Designing a minibinder against an acetyltransferase-like enzyme

The target is an acetyltransferase-like enzyme of the isoleucine patch superfamily, from Bacillota.

Target sequence: MKTELEKCMAGENYNCHDEIFLGFKKTTRTLLSKYNSFSYGDKEEKREILGHLFGRIGINVSVGSPFICDYGCNIYIGNNVSVNMNCTFVDCNKITIGNNVLIASNV

Starting binder: SYVTYTQTTKLDPDKPAKAPKAKDENDGKLYPAFINFNPERGKARALVGDVDLLINYDKKTKTAKSVLVGDEDAKVTLKVDGDTLTLTVTKKKQ

A model of the two together, with the target as the first chain:
């Protein structure tokens, strides 16, 4: 029988209130709160946070603030990607962004 | 009582373990777990049992350190051996 974590990783319906996800949500909220608190020009600290937040992140990736997501760890980003500000990634299921992608603001 | 979870995984972000599991060393049962790698950043994020970890690692020096985000009573050991990262978590059972 699949666990709720196994269902989530498989893109199936799952109970997002299962306690195994509480750690994801706490960590993600902490990282996003810090990420969205930086002023213009604090790129290095934001890059450090993205490295922990996303399930995969390649080179030459920028993400504009503010940014919101459910978990972060279900977001996989390739190389040469720009995500403009005010984007929300609802990654309660896996989200994959390839290479050489521009995502407009407010998505 | 205490539970000790151990998860060993290969440092290869292109081949993440499908439905990864951590072993409870006391009873041998497998627990849901995961680990994600961002090698271009020297970062990882792992769930071992119910403990969420932020990991900084350096393949050249074969070092890693973690920051606990969840259970403050948990003790964590990280070992890097070649391409293999081993996570061991010991905590009070709820």
């Amino acid at each position: 029988m699949k666990t709720e974590l196994e269902k989530c990783m498989a893109g199936e319906n799952y109970n997002c209130h299962d306690e195994i996800f509480l750690g994801f949500k706490k960590t993600t909220r902490t990282l996003l709160s810090k990420y969205n608190s930086f002023s213009y020009g604090d790129k290095e600290e934001k890059r450090e946070i993205l490295g922990h937040l996303f399930g995969r992140i390649g080179i030459n990736v920028s993400v504009g603030s503010p940014f919101i997501c459910d978990y972060g760890c279900n977001i996989y980003i390739g190389n040469n990607v720009s995500v403009n500000m005010n984007c929300t990634f609802v990654d309660c299921n896996k989200i994959t962004i390839g290479n050489n992608v521009l995502i407009a603001s407010n998505v | 009582s205490y539970v000790t979870y151990t998860q060993t995984t290969k440092l290869d972000p292109d081949k993440p373990a499908k439905a990864p599991k951590a072993k409870d060393e006391n009873d041998g049962k497998l627990y849901p777990a995961f680990i994600n790698f961002n090698p271009e950043r020297g970062k990882a994020r792992a769930l071992v049992g119910d403990v969420d970890l932020l990991i900084n690692y350096d393949k050249k020096t074969k070092t890693a350190k973690s920051v606990l985000v969840g259970d403050e009573d948990a003790k964590v050991t990280l070992k890097v051996d070649g391409d293999t990262l081993t996570l061991t978590v010991t905590k009070k059972k709820q």

Every complex described here is a computed model, and every binding outcome is a prediction, not a measurement.

Is the binder substitution F34E favourable or unfavourable for binding? Prediction: unfavourable. Phe34, on the binder's fourth strand, rests against the target's Phe24 and Cys73. With glutamate there, the model cannot place the binder with confidence. A negative charge is probably a poor fit beside these nonpolar side chains. The starting design remains the running best.

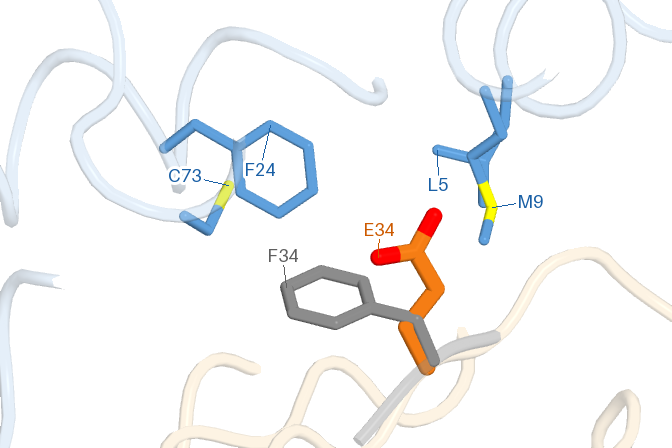
F34E, laid onto the earlier design's pose near the target's Phe24 and Cys73, with the old side chain in gray, the new one in orange and target residues in blue. Each close-up shows one of several predicted models, with close polar atoms joined by dashes; the discussion ignores those that don't recur across predictions.

Would an N38R variant bind better or worse than the running best? Prediction: worse. Asn38, on the same binder strand, hydrogen bonds to the backbone of the target's Gly51, Phe54 and Ile57. The arginine variant has no reliable pose. A short amide suits a close approach to backbone, and arginine is likely too long to reproduce it.

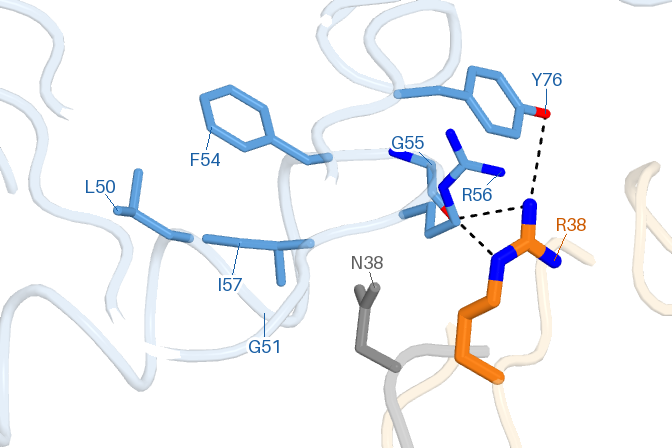
N38R beside the target's Gly51, Phe54, Arg56 and Ile57.

What does K43F do to binding? Prediction: decline. Lys43, on the binder's fifth strand, lies along the target's Glu48, Gly51 and His52 and forms a salt bridge with Glu48. With phenylalanine, the placement becomes uncertain. A rigid, uncharged ring presumably cannot replace a flexible chain that both packs on the helix and pairs with its acid.

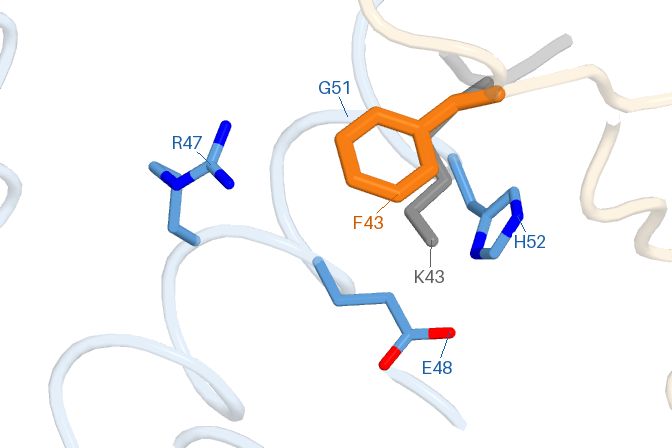
K43F with the target's Glu48, Gly51 and His52.

Does K21I raise, lower or preserve binding? Prediction: it lowers it. Lys21, on the binder's second strand, makes a salt bridge with the target's Glu6. Isoleucine has no charge to offer in return, which may be why no convincing complex emerges.

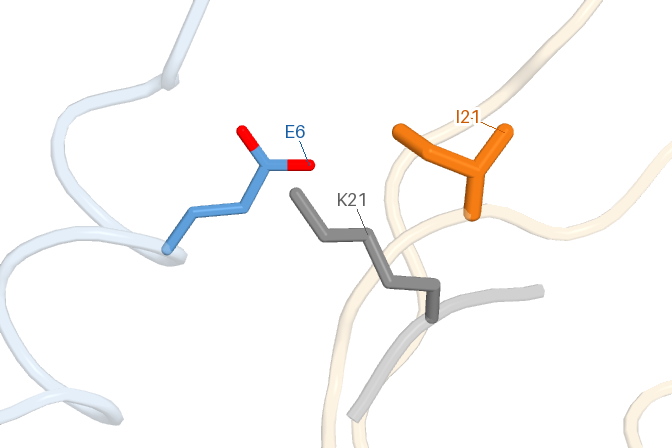
K21I next to the target's Glu6.

Is F34R an upgrade over the running best? Prediction: no, it is a sideways move. At binder position 34, arginine gives up the contact with the target's Phe24 but still packs against Cys73, reaches Met9, and hydrogen bonds to Asn74 and the Cys73 backbone. These polar contacts seem to make up for the lost ring, so the site accepts at least one charged residue. Phe34 stays.

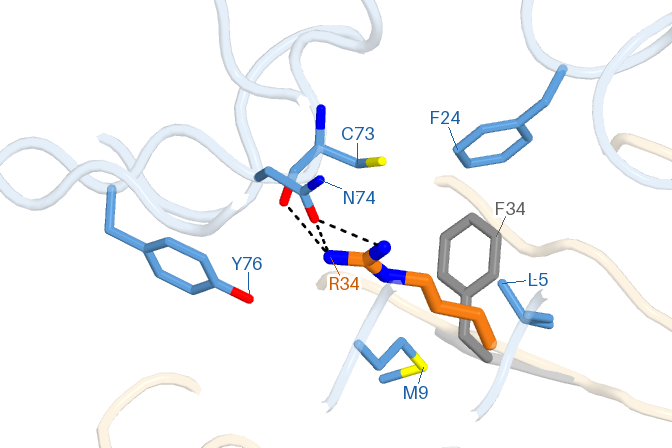
F34R among the target's Met9, Phe24, Cys73 and Asn74.

Does A19I count as a gain, a loss or neutral for binding? Prediction: neutral. Ala19, in a binder loop, only grazes the target's Glu6, while isoleucine packs against Leu5, Glu6 and Met9. The contacts do not explain why this extra packing brings no benefit, and the substitution is not kept.

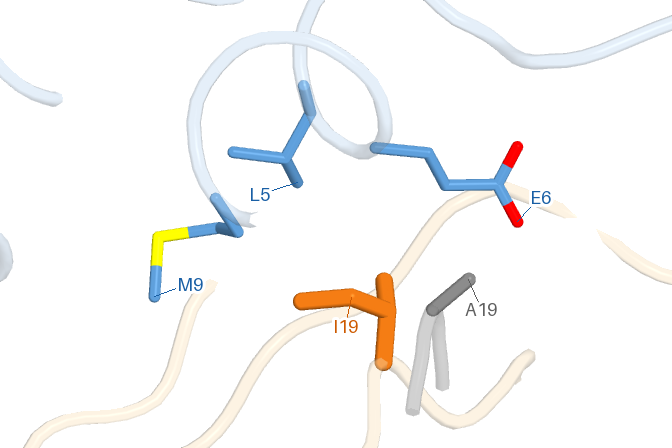
A19I against the target's Leu5, Glu6 and Met9.

Is N56Y favourable or unfavourable? Prediction: strongly unfavourable. Asn56, on the binder's sixth strand, hydrogen bonds to the target's His52. The tyrosine variant cannot be positioned with any certainty. Tyrosine can also form hydrogen bonds, but its hydroxyl sits at the far end of a large ring, probably out of position for this partner.

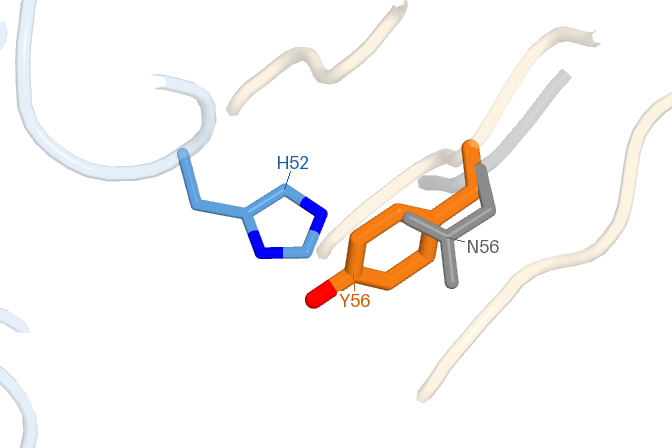
N56Y, laid onto the earlier design's pose, with the target's His52.

Does R41D bind better or worse than the running best? Prediction: better. Arg41, in a binder loop, packs against the target's Gly51 and Ile57 and hydrogen bonds to the Gly58 backbone. Aspartate merely brushes the target's Arg47, Gly51 and Ile57. Elsewhere, binder Pro16 now meets target Tyr76, and binder Asn36 gains a hydrogen bond to the backbone of target Phe54. A negative charge may be more welcome than a positive one near Arg47, though no salt bridge appears. R41D joins the running best.

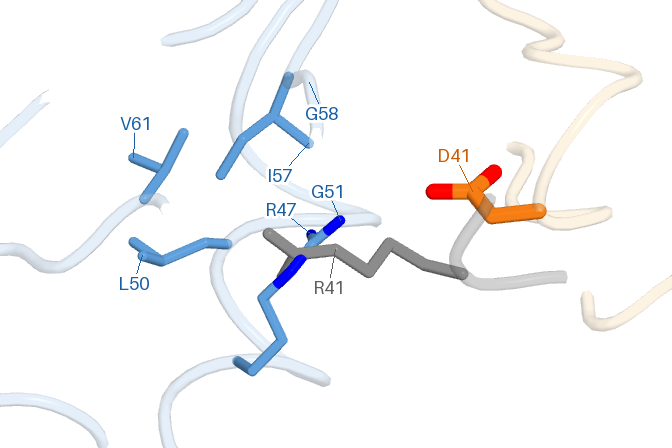
R41D near the target's Arg47, Gly51, Ile57 and Gly58.

What verdict describes the effect of N36S? Prediction: decline. Asn36, on the binder's fourth strand, touches the target's Gly55 and hydrogen bonds to the Phe54 backbone. Serine keeps the first contact but loses the bond, probably because it is too short. New packing between binder Phe34 and target Leu5 does not appear to compensate.

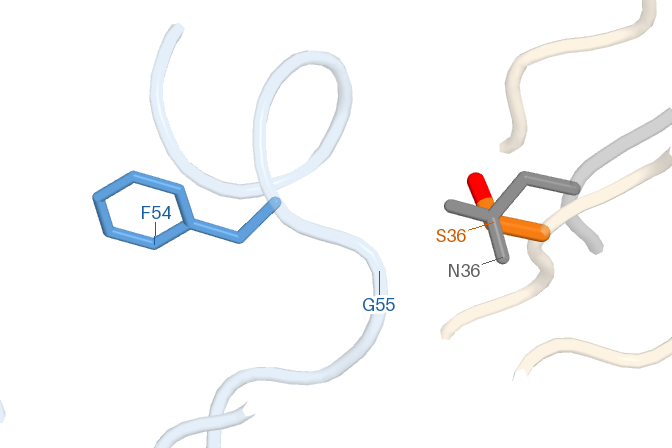
N36S beside the target's Phe54 and Gly55.

Does F34W raise, lower or preserve binding? Prediction: it probably lowers it. In the running best, binder Phe34 packs against the target's Met9, Phe24 and Cys73. Tryptophan keeps these and adds Leu5, while binder Asn36 gains a hydrogen bond to the backbone of target Gly55. Nothing in these contacts accounts for the likely decline, and phenylalanine is retained.

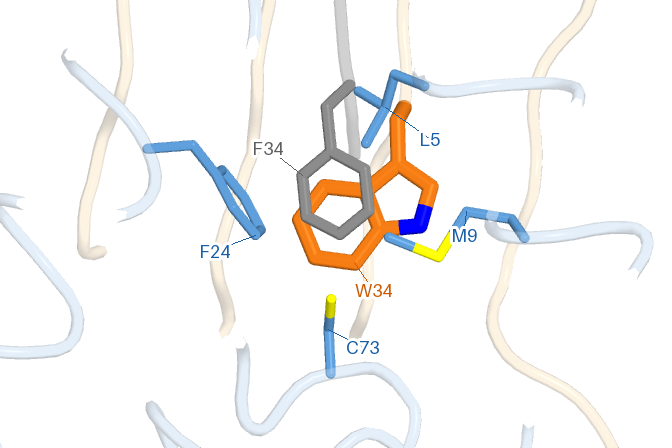
F34W among the target's Leu5, Met9, Phe24 and Cys73.

Is L54E an upgrade? Prediction: no, it is a large downgrade. Leu54, on the binder's sixth strand, packs against the target's Leu31 and His52, bridging helical segments. With glutamate, the model settles on no dependable arrangement. The likely cost is burying a charge against a leucine, close to the target's own acidic Glu48.

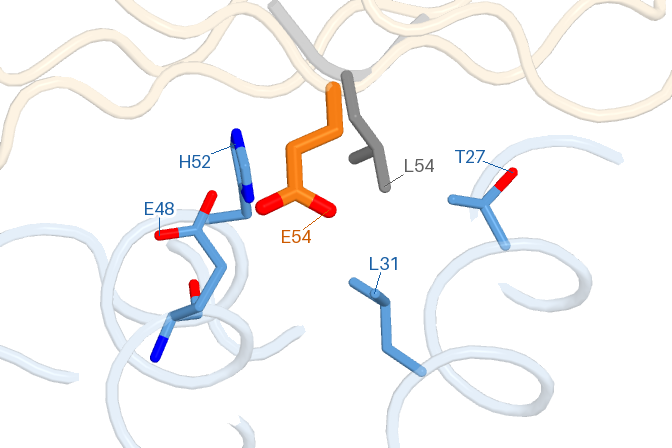
L54E, laid onto the earlier design's pose, with the target's Leu31, Glu48 and His52.

Is K21Q a gain, a loss or neutral? Prediction: loss. Binder Lys21 now hydrogen bonds to the backbone of the target's Met1 as well as forming its salt bridge with Glu6. Glutamine only leans on Glu6, as does the neighbouring binder Pro20 in this variant. Since isoleucine also fares worse, the positive charge seems to be what matters in this pose.

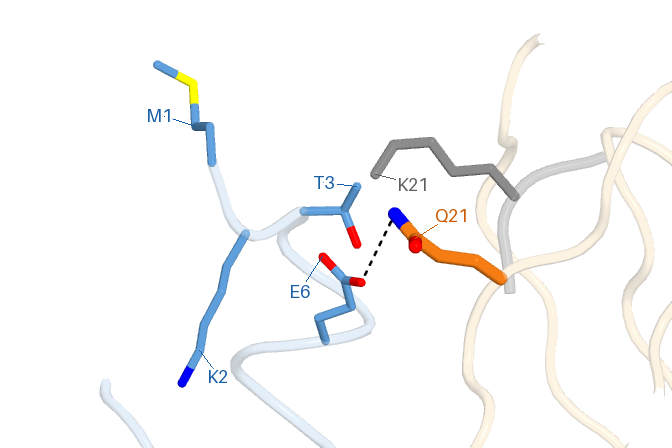
K21Q near the target's Met1 and Glu6.

Is A44E favourable or unfavourable? Prediction: strongly unfavourable. Ala44, on the binder's fifth strand, has only a glancing contact with the target's His52, yet the glutamate variant has no trustworthy pose. So faint a contact does not explain the result. Side chains alternate sides along a strand, so one between the target-facing Lys43 and Arg45 may point into the binder, where a charge could disturb the fold.

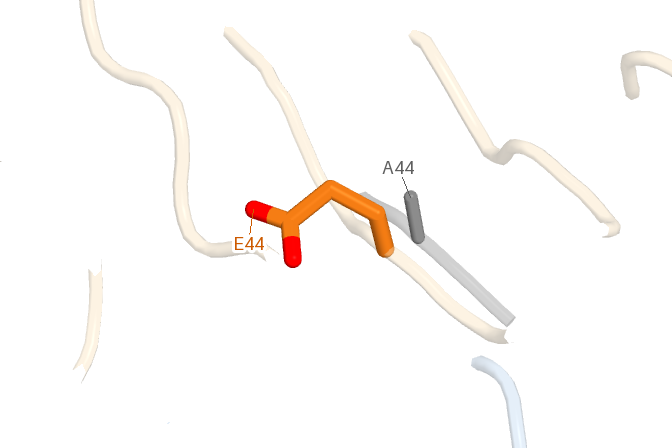
A44E, with no target residue close enough to be drawn.

Would R45Y bind better or worse than the running best? Prediction: far worse. Binder Arg45 packs against the target's Phe24 and Thr27, and hydrogen bonds to Thr28 and to the backbone of Phe24 and Tyr71. With tyrosine, the binder's position is left unresolved. Arginine's tip donates hydrogen bonds in several directions at once, something a lone hydroxyl is unlikely to match.

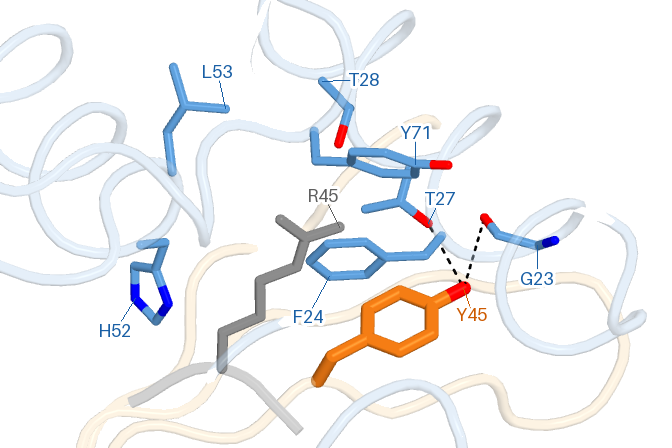
R45Y among the target's Phe24, Thr27, Thr28 and Tyr71.

What follows from D52V? Prediction: improvement. Asp52, on the binder's sixth strand, touches and hydrogen bonds to the target's Thr27. Valine gives up the bond and packs against Thr27 and Thr30, and the pose shifts. Binder Phe34 gains contacts with the target's Ile20, Gly23 and Thr27. Meanwhile, binder Pro16 leaves target Tyr76, binder Pro32 leaves target Thr3, and binder Lys21 loses its bond to the target's Met1 backbone.

Valine suits a strand and can nestle against threonine methyl groups, so it plausibly helps the sheet settle onto this helix. D52V is carried forward alongside R41D.

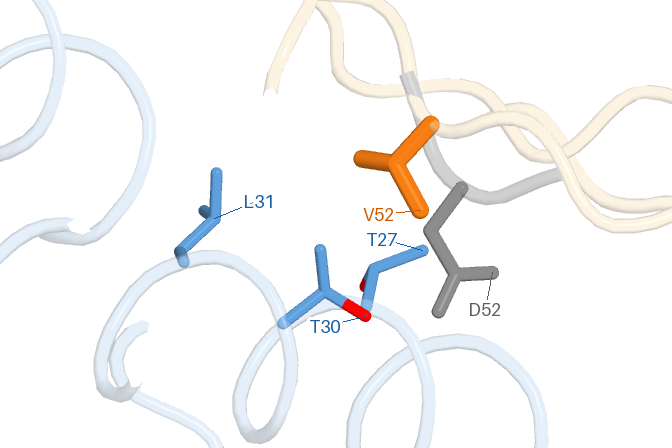
D52V with the target's Thr27, Thr30 and Leu31, the old binder laid onto the new pose.

Does I55F raise, lower or preserve binding? Prediction: it raises it. Position 55, on the binder's sixth strand, hydrogen bonds through its backbone to the target's His52 with either side chain. The changes come elsewhere: binder Ala17 gains packing on target Ile20 and Phe24, and binder Val52 reaches target Leu31. Binder Leu54 and Asn56 lose contact with target Glu48, and binder Val69 with target Thr30. The ring makes no new target contact itself, so it may act indirectly, by adjusting the binder's own packing. I55F enters the running best.

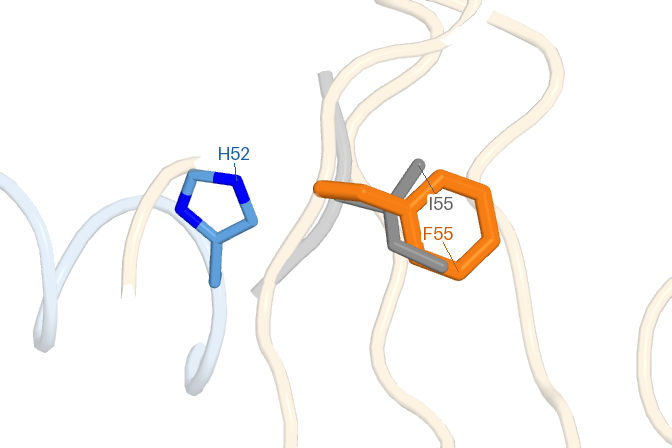
I55F beside the target's His52.

Is V67I an upgrade over the running best? Prediction: no, it is a sideways move. Val67, on the binder's seventh strand, packs against the target's Glu48 and His52, and isoleucine does the same. A salt bridge between binder Lys43 and target Glu48 appears in the variant without clear benefit. The site seems to tolerate either branched side chain, and valine stays.

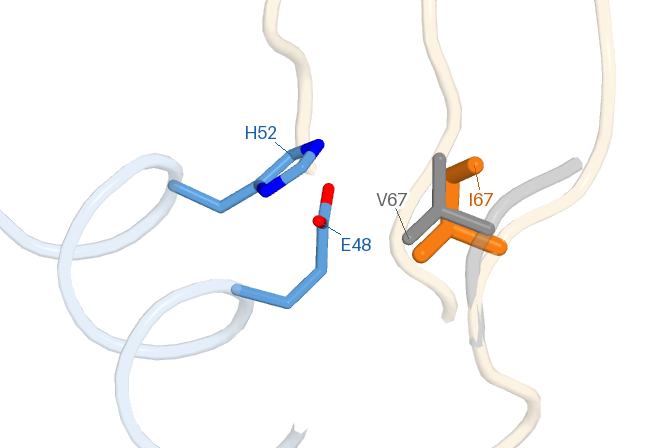
V67I against the target's Glu48 and His52.

The best design overall carries R41D, D52V and I55F. It is predicted to bind far better than the starting design, and its interface is modelled with confidence.

Final binder: SYVTYTQTTKLDPDKPAKAPKAKDENDGKLYPAFINFNPEDGKARALVGDVVLLFNYDKKTKTAKSVLVGDEDAKVTLKVDGDTLTLTVTKKKQ

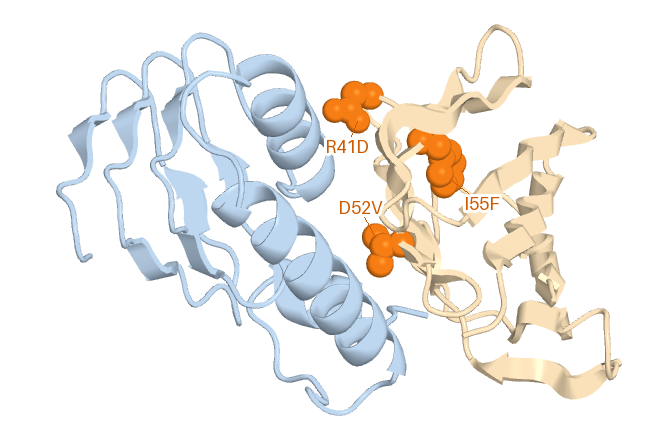
The whole final complex, with the target in pale blue, the binder in pale orange and the side chains that differ from the start as orange spheres.

What, then, does this target want from a binder? The predictions favour a sheet laid across the target's helices around Phe24, Thr27, Leu31 and His52. Arginine at binder position 45 anchors it, hydrogen bonding in the final model to the target's Thr27 and Thr28 and to the backbone of Phe24, Leu53 and Tyr71. Nonpolar side chains supply the packing: binder Val52 on target Thr27, Thr30 and Leu31, binder Leu54 on target Leu31, Ile49 and His52, and binder Phe34 on target Ile20, Gly23, Phe24 and Thr27. Valine or isoleucine serves at binder position 67.

The predictions also favour short amides at binder positions 36, 38 and 56. In the final model, Asn38 bonds to the backbone of target Gly55, Asn56 bonds to target His52, and Asn36 rests on target Phe24. Lysine is preferred at binder positions 21 and 43, although both are tested before the pose shifts and neither forms a salt bridge in the final model. Aspartate at 41 and phenylalanine at 55 are favoured despite little or no side-chain contact with the target.

The changes to avoid, by these predictions, are glutamate at binder positions 34, 44 and 54, aromatic rings at 43, 45 and 56, arginine at 38, serine at 36 and loss of the charge at 21. Added bulk is no sure route to stronger predicted binding: isoleucine at 19 and tryptophan at 34 both touch more of the target without improving the design.